# Designing a minibinder against a Uma2 family endonuclease

The target is a Uma2 family endonuclease from Streptomyces.

Target sequence: MSVAYHHAGPWTVEEVLALPEDTTERTELVGGQLMMSPAPTVAHQLASHRLNALLMRAADDAGADVMILEAINVIVPDGLLIPDLAIVDATAVRNAGLAIHAHDVLAVAEIASPSTRLTARKLKPALYATASIEHYWRIDLDPAPRVTIGRRRAEAYEEQPPVLAGGRVRLDEPFPVDFDPASLTIR

Starting binder sequence: MSVQQKLAAQFRFLVSLIQTVDRRNRESDGGDAEEIDRAEDIADAQFEEFIRLVKENGFPFLQIFEALQ

Co-folded model of the target and the binder:
């Protein structure tokens, strides 16, 4: 265990990015404190994979010069966050190393679980909005898949009612998107 | 302490509180669901109060983060 048991004072982004890459936990940084997350479930990974595929297809169809990235480091004003998905300016991706700066991120998505509910519904959205990320999407899988779309208003997101499985998520920004939340799960 | 320093300390507390509630939820076998729901309600209310205080004092969220450094 090369991290987290003992550290004098607040952590910095540089220190977190220097952690060994063989760490099995996802490590985020908020206000100088580490936030550790458990490994995602198979259902979480499936939803992430399917959302990536449909968004990349929609971006290609629209001619949008973006990349859809899973679980990458995003540098925000006072931290380092790892959204489940990020829609990133393609030029920034070509020049990036270990992390992307929030100003190059058009949208983020979080696939929430009961064990991350407050983090996903309160903490991370506030941090993303403060970083000026225009679009925030929350995917909930239990008891059934549903998608909540948020558009930034100052330091928060204005959220629309969830779109349930069987409905259609229809967006014009950051590019045209149209899908059924049911497509994010098996059955 | 300055208003900024007080808000920064409050934010640090809220981060710890949120992590504690989410950890309890992760570790629960369901027997304490009502207790966890109540704790979530408390954390949510405290987060909303923090946001209100930030707005009342005219500070962008970003300035609070600067005080944390």
């Amino acid at each position: 265990m090369s991290v987290a048991y003992h550290h004098a004072g607040p952590w910095t982004v540089e220190e977190v990015l220097a952690l060994p890459e063989d760490t099995t936990e996802r490590t985020e940084l908020v206000g100088g404190q580490l936030m550790m997350s458990p490994a995602p479930t198979v259902a979480h990974q499936l939803a992430s994979h399917r959302l990536n595929a449909l968004l990349m297809r929609a971006a290609d169809d629209a001619g949008a010069d973006v990349m859809i990235l899973e679980a990458i480091n995003v540098i925000v004003p006072d931290g380092l966050l790892i959204p489940d998905l990020a829609i990133v300016d393609a030029t920034a991706v070509r020049n990036a190393g270990l992390a992307i700066h929030a100003h190059d991120v058009l949208a983020v998505a979080e696939i929430a679980s009961p064990s991350t509910r407050l983090t996903a519904r309160k903490l991370k959205p506030a941090l993303y909005a403060t970083a000026s990320i225009e679009h925030y999407w929350r995917i909930d899988l239990d008891p059934a898949p549903r998608v909540t779309i948020g558009r930034r208003r100052a330091e928060a997101y204005e959220e629309q009612p969830p779109v349930l499985a069987g409905g259609r998520v229809r967006l014009d920004e950051p590019f045209p998107v149209d899908f059924d939340p049911a497509s994010l799960t098996i059955r | 302490m300055s208003v900024q320093q007080k808000l920064a300390a409050q934010f640090r507390f809220l981060v710890s509180l949120i992590q504690t509630v989410d950890r309890r939820n992760r570790e629960s076998d369901g027997g304490d669901a009502e207790e966890i729901d109540r704790a979530e309600d408390i954390a949510d209310a405290q987060f909303e109060e923090f946001i209100r205080l930030v707005k009342e004092n005219g500070f962008p969220f970003l300035q609070i983060f600067e005080a944390l450094q």

All structures and binding outcomes here are computational predictions, and none has been measured.

## The binder's C-terminal end and its neighbors

The binder's Leu68 rests against target Gly31. True or false: with Leu68→Phe, the binder no longer binds as well as the starting design.

False; it is predicted to bind about as well. Phe68 meets the same glycine, so the ring seems to add little. The start remains the best design so far.

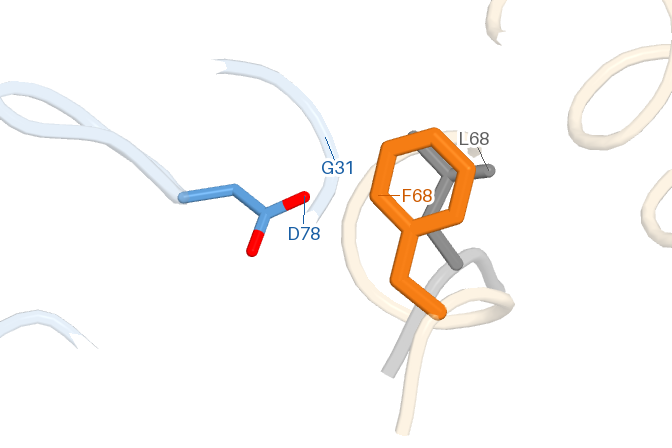
Leu68→Phe, with the old side chain gray, the new one orange, and target Gly31 and Asp78 blue. These views use one predicted model apiece and draw its polar contacts as dashes; only those that persist from model to model count as bonds in the text.

The binder's Gln69 hydrogen-bonds to target Asp78. Does the design bind better with Gln69→Asn?

No, the prediction is about the same. The shorter asparagine makes no lasting target contact, suggesting that this bond is dispensable.

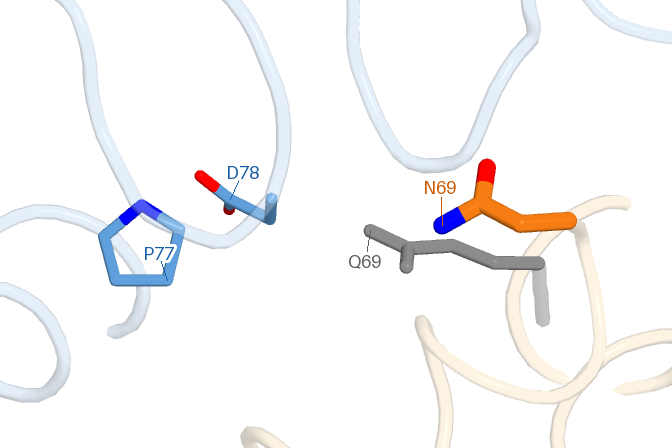
Gln69→Asn beside target Pro77 and Asp78.

The binder's Arg12 grazes target Gly31 and Gln33, and its Leu68 lies against that glycine. Would Arg12→Glu/Leu68→Ile leave it binding any differently?

No, predicted binding is essentially unchanged. Ile68 keeps the glycine contact, and Glu12 bonds to target Gln33 through its backbone, which requires no particular side chain.

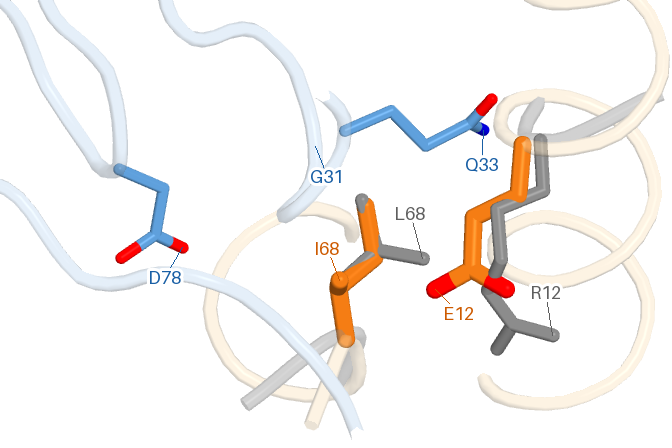
Arg12→Glu/Leu68→Ile with target Gly31, Gln33 and Asp78.

## Along the target's helical face

The binder's Phe11 packs against target Val30 and Leu123. Would Phe11→Met tighten or loosen the grip?

Loosen it, by prediction. No reliable bound structure emerges, but a flexible methionine plausibly fills this hydrophobic patch less well than a broad, rigid ring.

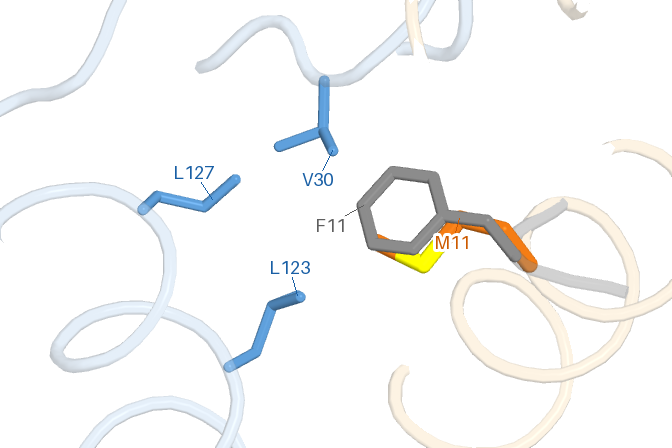
Phe11→Met with target Val30, Leu123 and Leu127.

The binder's Glu40 forms a salt bridge with target Arg117 and touches Leu118. Would you expect Glu40→Thr to help it engage?

No, modelled engagement seems unaffected. Threonine keeps the leucine contact and gives up the salt bridge, which may be worth little because water competes for both charges.

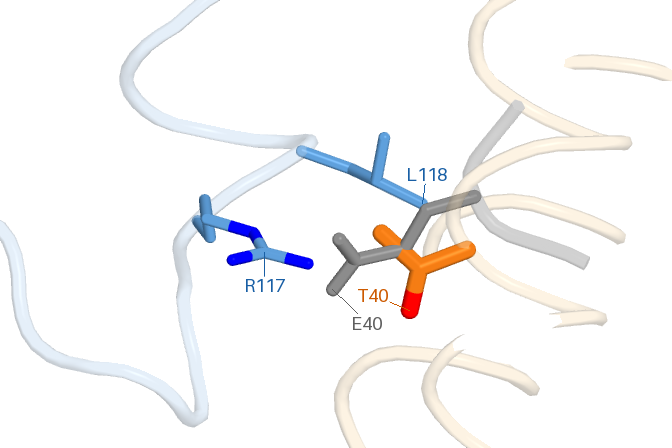
Glu40→Thr beside target Arg117 and Leu118.

The binder's Phe11 covers target Val30 and Leu123, while its Phe61 touches target Ala126 and Thr130 and makes a backbone hydrogen bond to Glu155. Would Phe11→Val/Phe61→Tyr be a stronger or a weaker candidate?

Far weaker, the prediction suggests, and its placement on the target is uncertain. Small valine may leave a hydrophobic gap, though this design alone cannot separate the mutations.

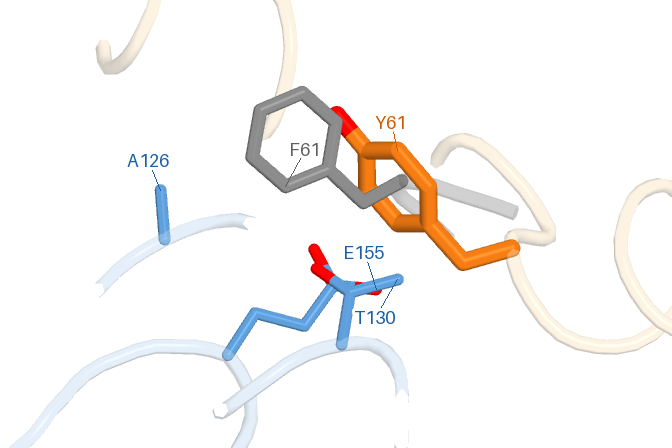
Phe61→Tyr, laid onto the earlier design's pose, with target Ala126, Thr130 and Glu155.

Now only the binder's Phe61 changes, opposite target Ala126, Thr130 and Glu155. True or false: with Phe61→Tyr, binding falls below that of the best design so far.

False; computed binding holds level. Tyr61 retains only the alanine contact, and binder Asn25 and Phe65 lose contacts with target Pro114 and Leu127, respectively. This tolerance points to Phe11→Val as the preceding design's main liability.

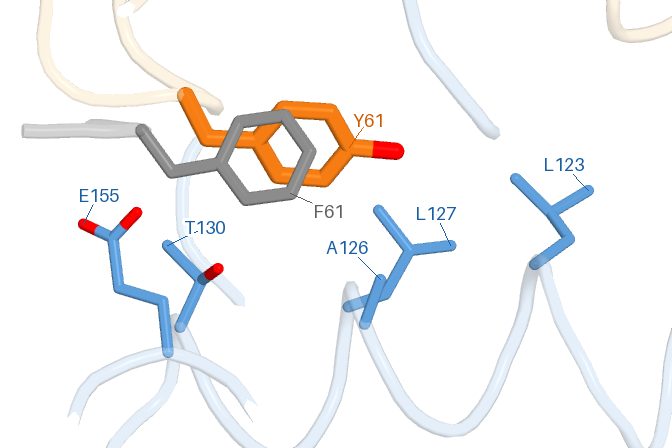
Phe61→Tyr with target Leu123, Ala126, Leu127, Thr130 and Glu155.

The binder's Val15 sits on target Leu123, and its Leu62 on target Pro77. Does it bind better with Val15→Ser/Leu62→His?

No, it is predicted to bind worse. Both new residues only skim the target, and binder Ser16 and Ile18 lose contacts with target Gln33 and Thr119, respectively. Polar groups probably suit these nonpolar partners poorly, but either mutation could be responsible.

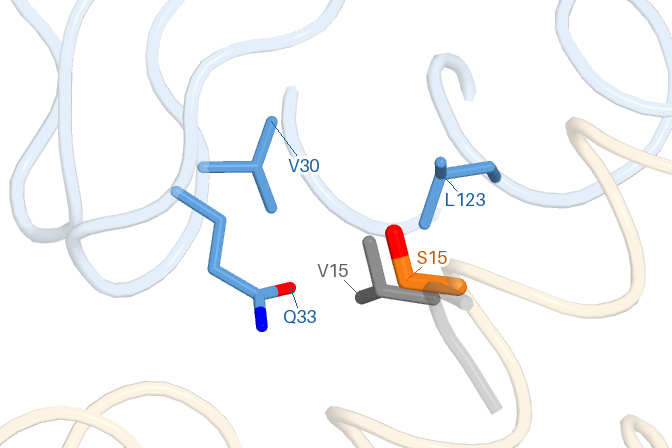
Val15→Ser with target Val30, Gln33 and Leu123.

## Around the edges of the interface

The binder's Arg12 only brushes target Gly31 and Gln33. Would Arg12→His leave it binding any differently?

No, essentially no differently in the model. Histidine is just as loosely engaged, so arginine's positive charge appears unnecessary.

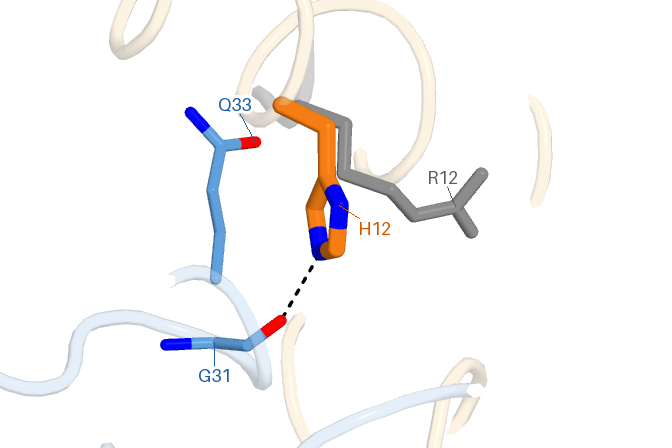
Arg12→His beside target Gly31 and Gln33.

The binder's Glu40 pairs with target Arg117 and leans on Leu118. Would Glu40→Tyr tighten or loosen the grip?

Neither, by prediction. Tyrosine lies against both residues and hydrogen-bonds to the backbone of target Pro114. With glutamate, threonine and tyrosine faring alike, this position seems permissive.

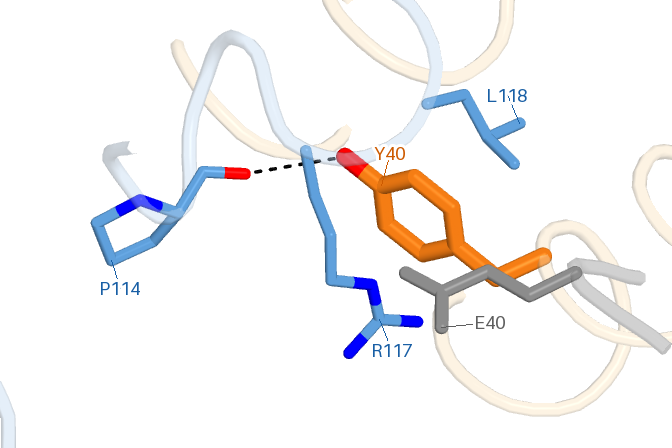
Glu40→Tyr with target Pro114, Arg117 and Leu118.

The binder's Val21 touches target Leu118, and its Glu48 forms a salt bridge with target Lys122. Would you expect Val21→Met/Glu48→Trp to help it engage?

No, the pair is expected to hinder engagement. There is no dependable bound structure to inspect. Crowding by either larger side chain, or loss of the charge pair, could be the cause.

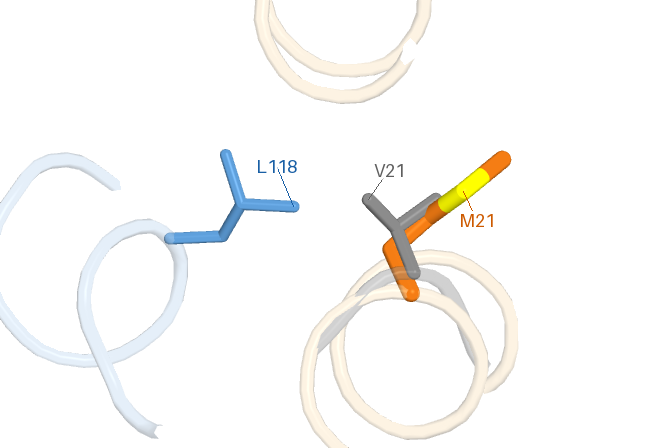
Val21→Met beside target Leu118.

The binder's Pro60, in the loop before its third helix, lightly touches target Glu155. Would Pro60→Thr make a stronger or a weaker candidate?

Stronger, according to the prediction, and this becomes the best design so far. Thr60 itself still hardly meets the target, but the backbones of binder Leu62 and Arg12 gain hydrogen bonds to target Glu155 and Gln33, respectively. Removing proline's constraint may let the neighboring backbone settle into a better position.

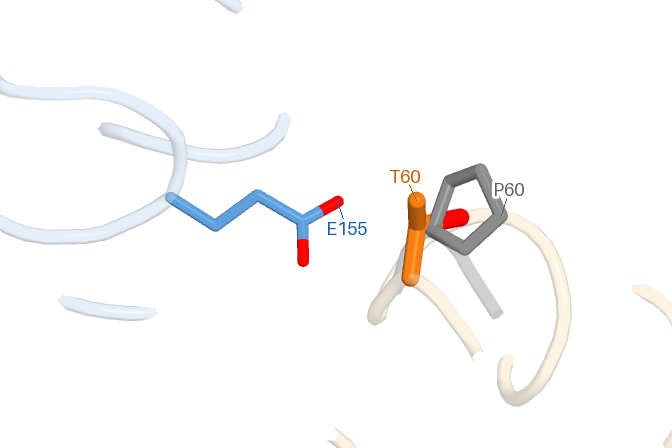
Pro60→Thr beside target Glu155.

## The target's loop-to-helix junction

With Thr60 carried forward, binder Asp22 touches target Ser115, Thr116 and Leu118, and hydrogen-bonds to the backbone from Arg117 to Thr119 and to Thr119's side chain. Binder Leu62 contacts target Pro77, Thr130 and Glu155. True or false: with Asp22→His/Leu62→Ala, binding no longer matches the best design so far.

False; predicted binding is comparable. His22 bonds to target Thr119 and the backbones of Ser115 and Leu118. Ala62 loses leucine's packing but keeps the backbone bond to target Glu155. Both mutations may be harmless, or their effects may cancel. Neither is kept.

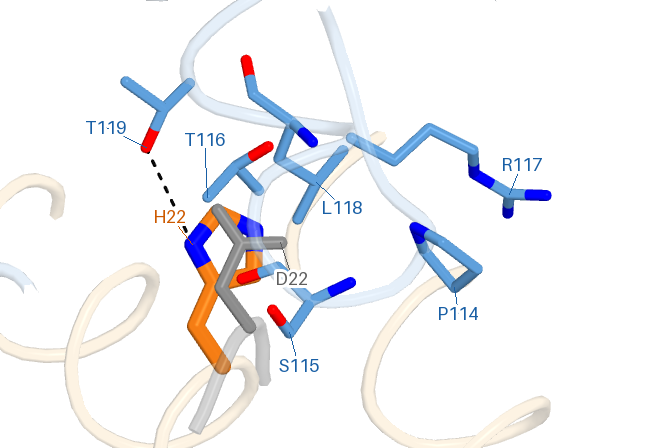
Asp22→His with target residues Pro114 through Thr119.

The binder's Asp22 thus still nestles against target Ser115 through Thr119. Does the design bind better with Asp22→Glu?

Yes, it is predicted to, making this the best design so far. Glu22 bonds to target Thr119 and the backbones of Leu118 and Thr119. Binder Asn25 and Asp44 gain contacts with this stretch, while binder Ile18 and Val21 lose some. A carboxylate suits the free backbone NH groups at the start of a helix, and the longer side chain may reach them more comfortably, though the contacts alone do not explain the gain.

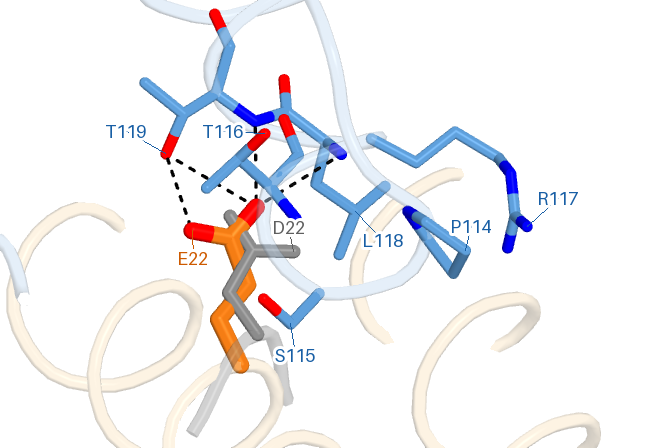
Asp22→Glu with target residues Pro114 through Thr119.

## The target's strand turn and adjoining helix

With Thr60 and Glu22 in place, binder Arg12 rests on target Gly31, hydrogen-bonds to that glycine's backbone, and uses its own backbone to bond to target Gln33. Would Arg12→Gln change how well the design binds?

No, the computed outcome is much the same, and arginine stays. Glutamine preserves both hydrogen bonds, again suggesting that charge matters little here.

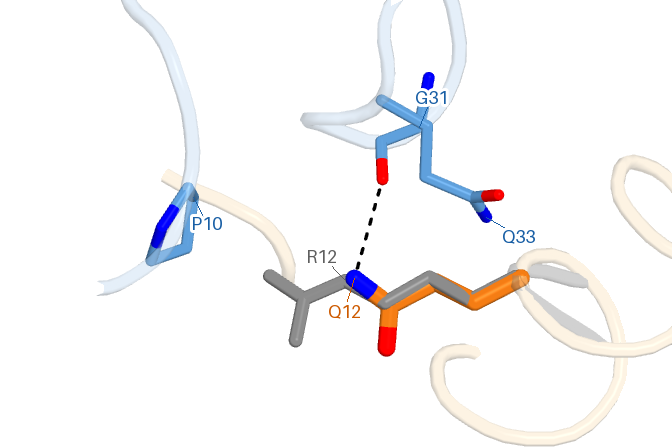
Arg12→Gln with target Pro10, Gly31 and Gln33.

The binder's Arg12 bonds to target Gly31 and Gln33, while its Phe47 lies across target Lys122, Leu123 and Ala126. Would Arg12→Leu/Phe47→Trp tighten or loosen the grip?

Tighten it, by prediction, and both mutations are kept. Leu12 packs against arginine's former partners without hydrogen bonds, and Trp47 covers the same residues as phenylalanine. Binder Phe11 now reaches target Leu127, and binder Glu22 adds a bond to target Arg117's backbone. Greater burial of nonpolar surface is a plausible reason, but neither mutation can be credited alone.

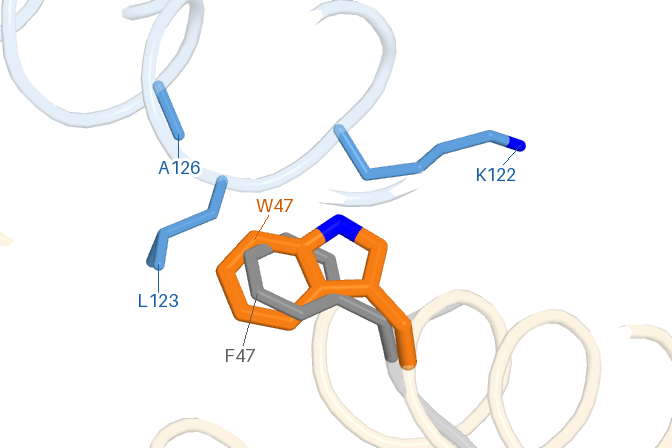
Phe47→Trp with target Lys122, Leu123 and Ala126.

## The interface as a whole

The best design overall carries Arg12→Leu/Asp22→Glu/Phe47→Trp/Pro60→Thr and is predicted to bind far better than the start.

Final binder sequence: MSVQQKLAAQFLFLVSLIQTVERRNRESDGGDAEEIDRAEDIADAQWEEFIRLVKENGFTFLQIFEALQ

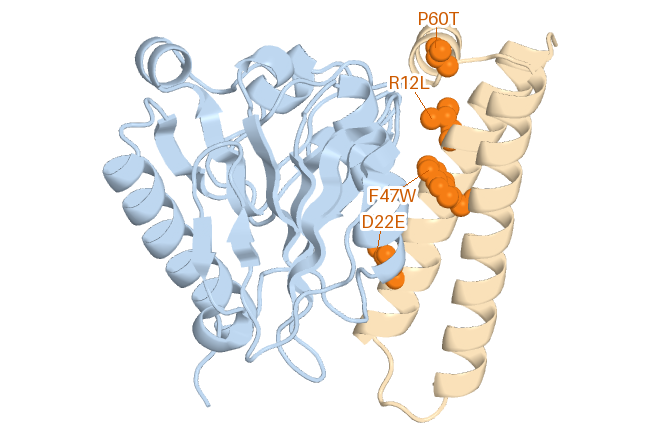
The final complex, with the target pale blue, the binder pale orange, and side chains that differ from the start as orange spheres.

The predictions favor a hydrophobic binder face around target Leu123: phenylalanine at position 11, valine at 15 and an aromatic ring at 47, with Trp47 and Leu12 favored as a pair. At the start of the target's helix, they favor glutamate at binder position 22, accepting backbone hydrogen bonds. Near target Glu155, they prefer threonine to proline at binder position 60. Binder Asp44 and Glu48 complement the charge of target Lys122, while binder positions 40, 61, 68 and 69 tolerate the substitutions tried.

The predictions argue most clearly against replacing binder Phe11 with a smaller, nonaromatic side chain. They also disfavor making binder positions 15 and 62 polar together, or combining a longer residue at 21 with a bulky, uncharged one at 48.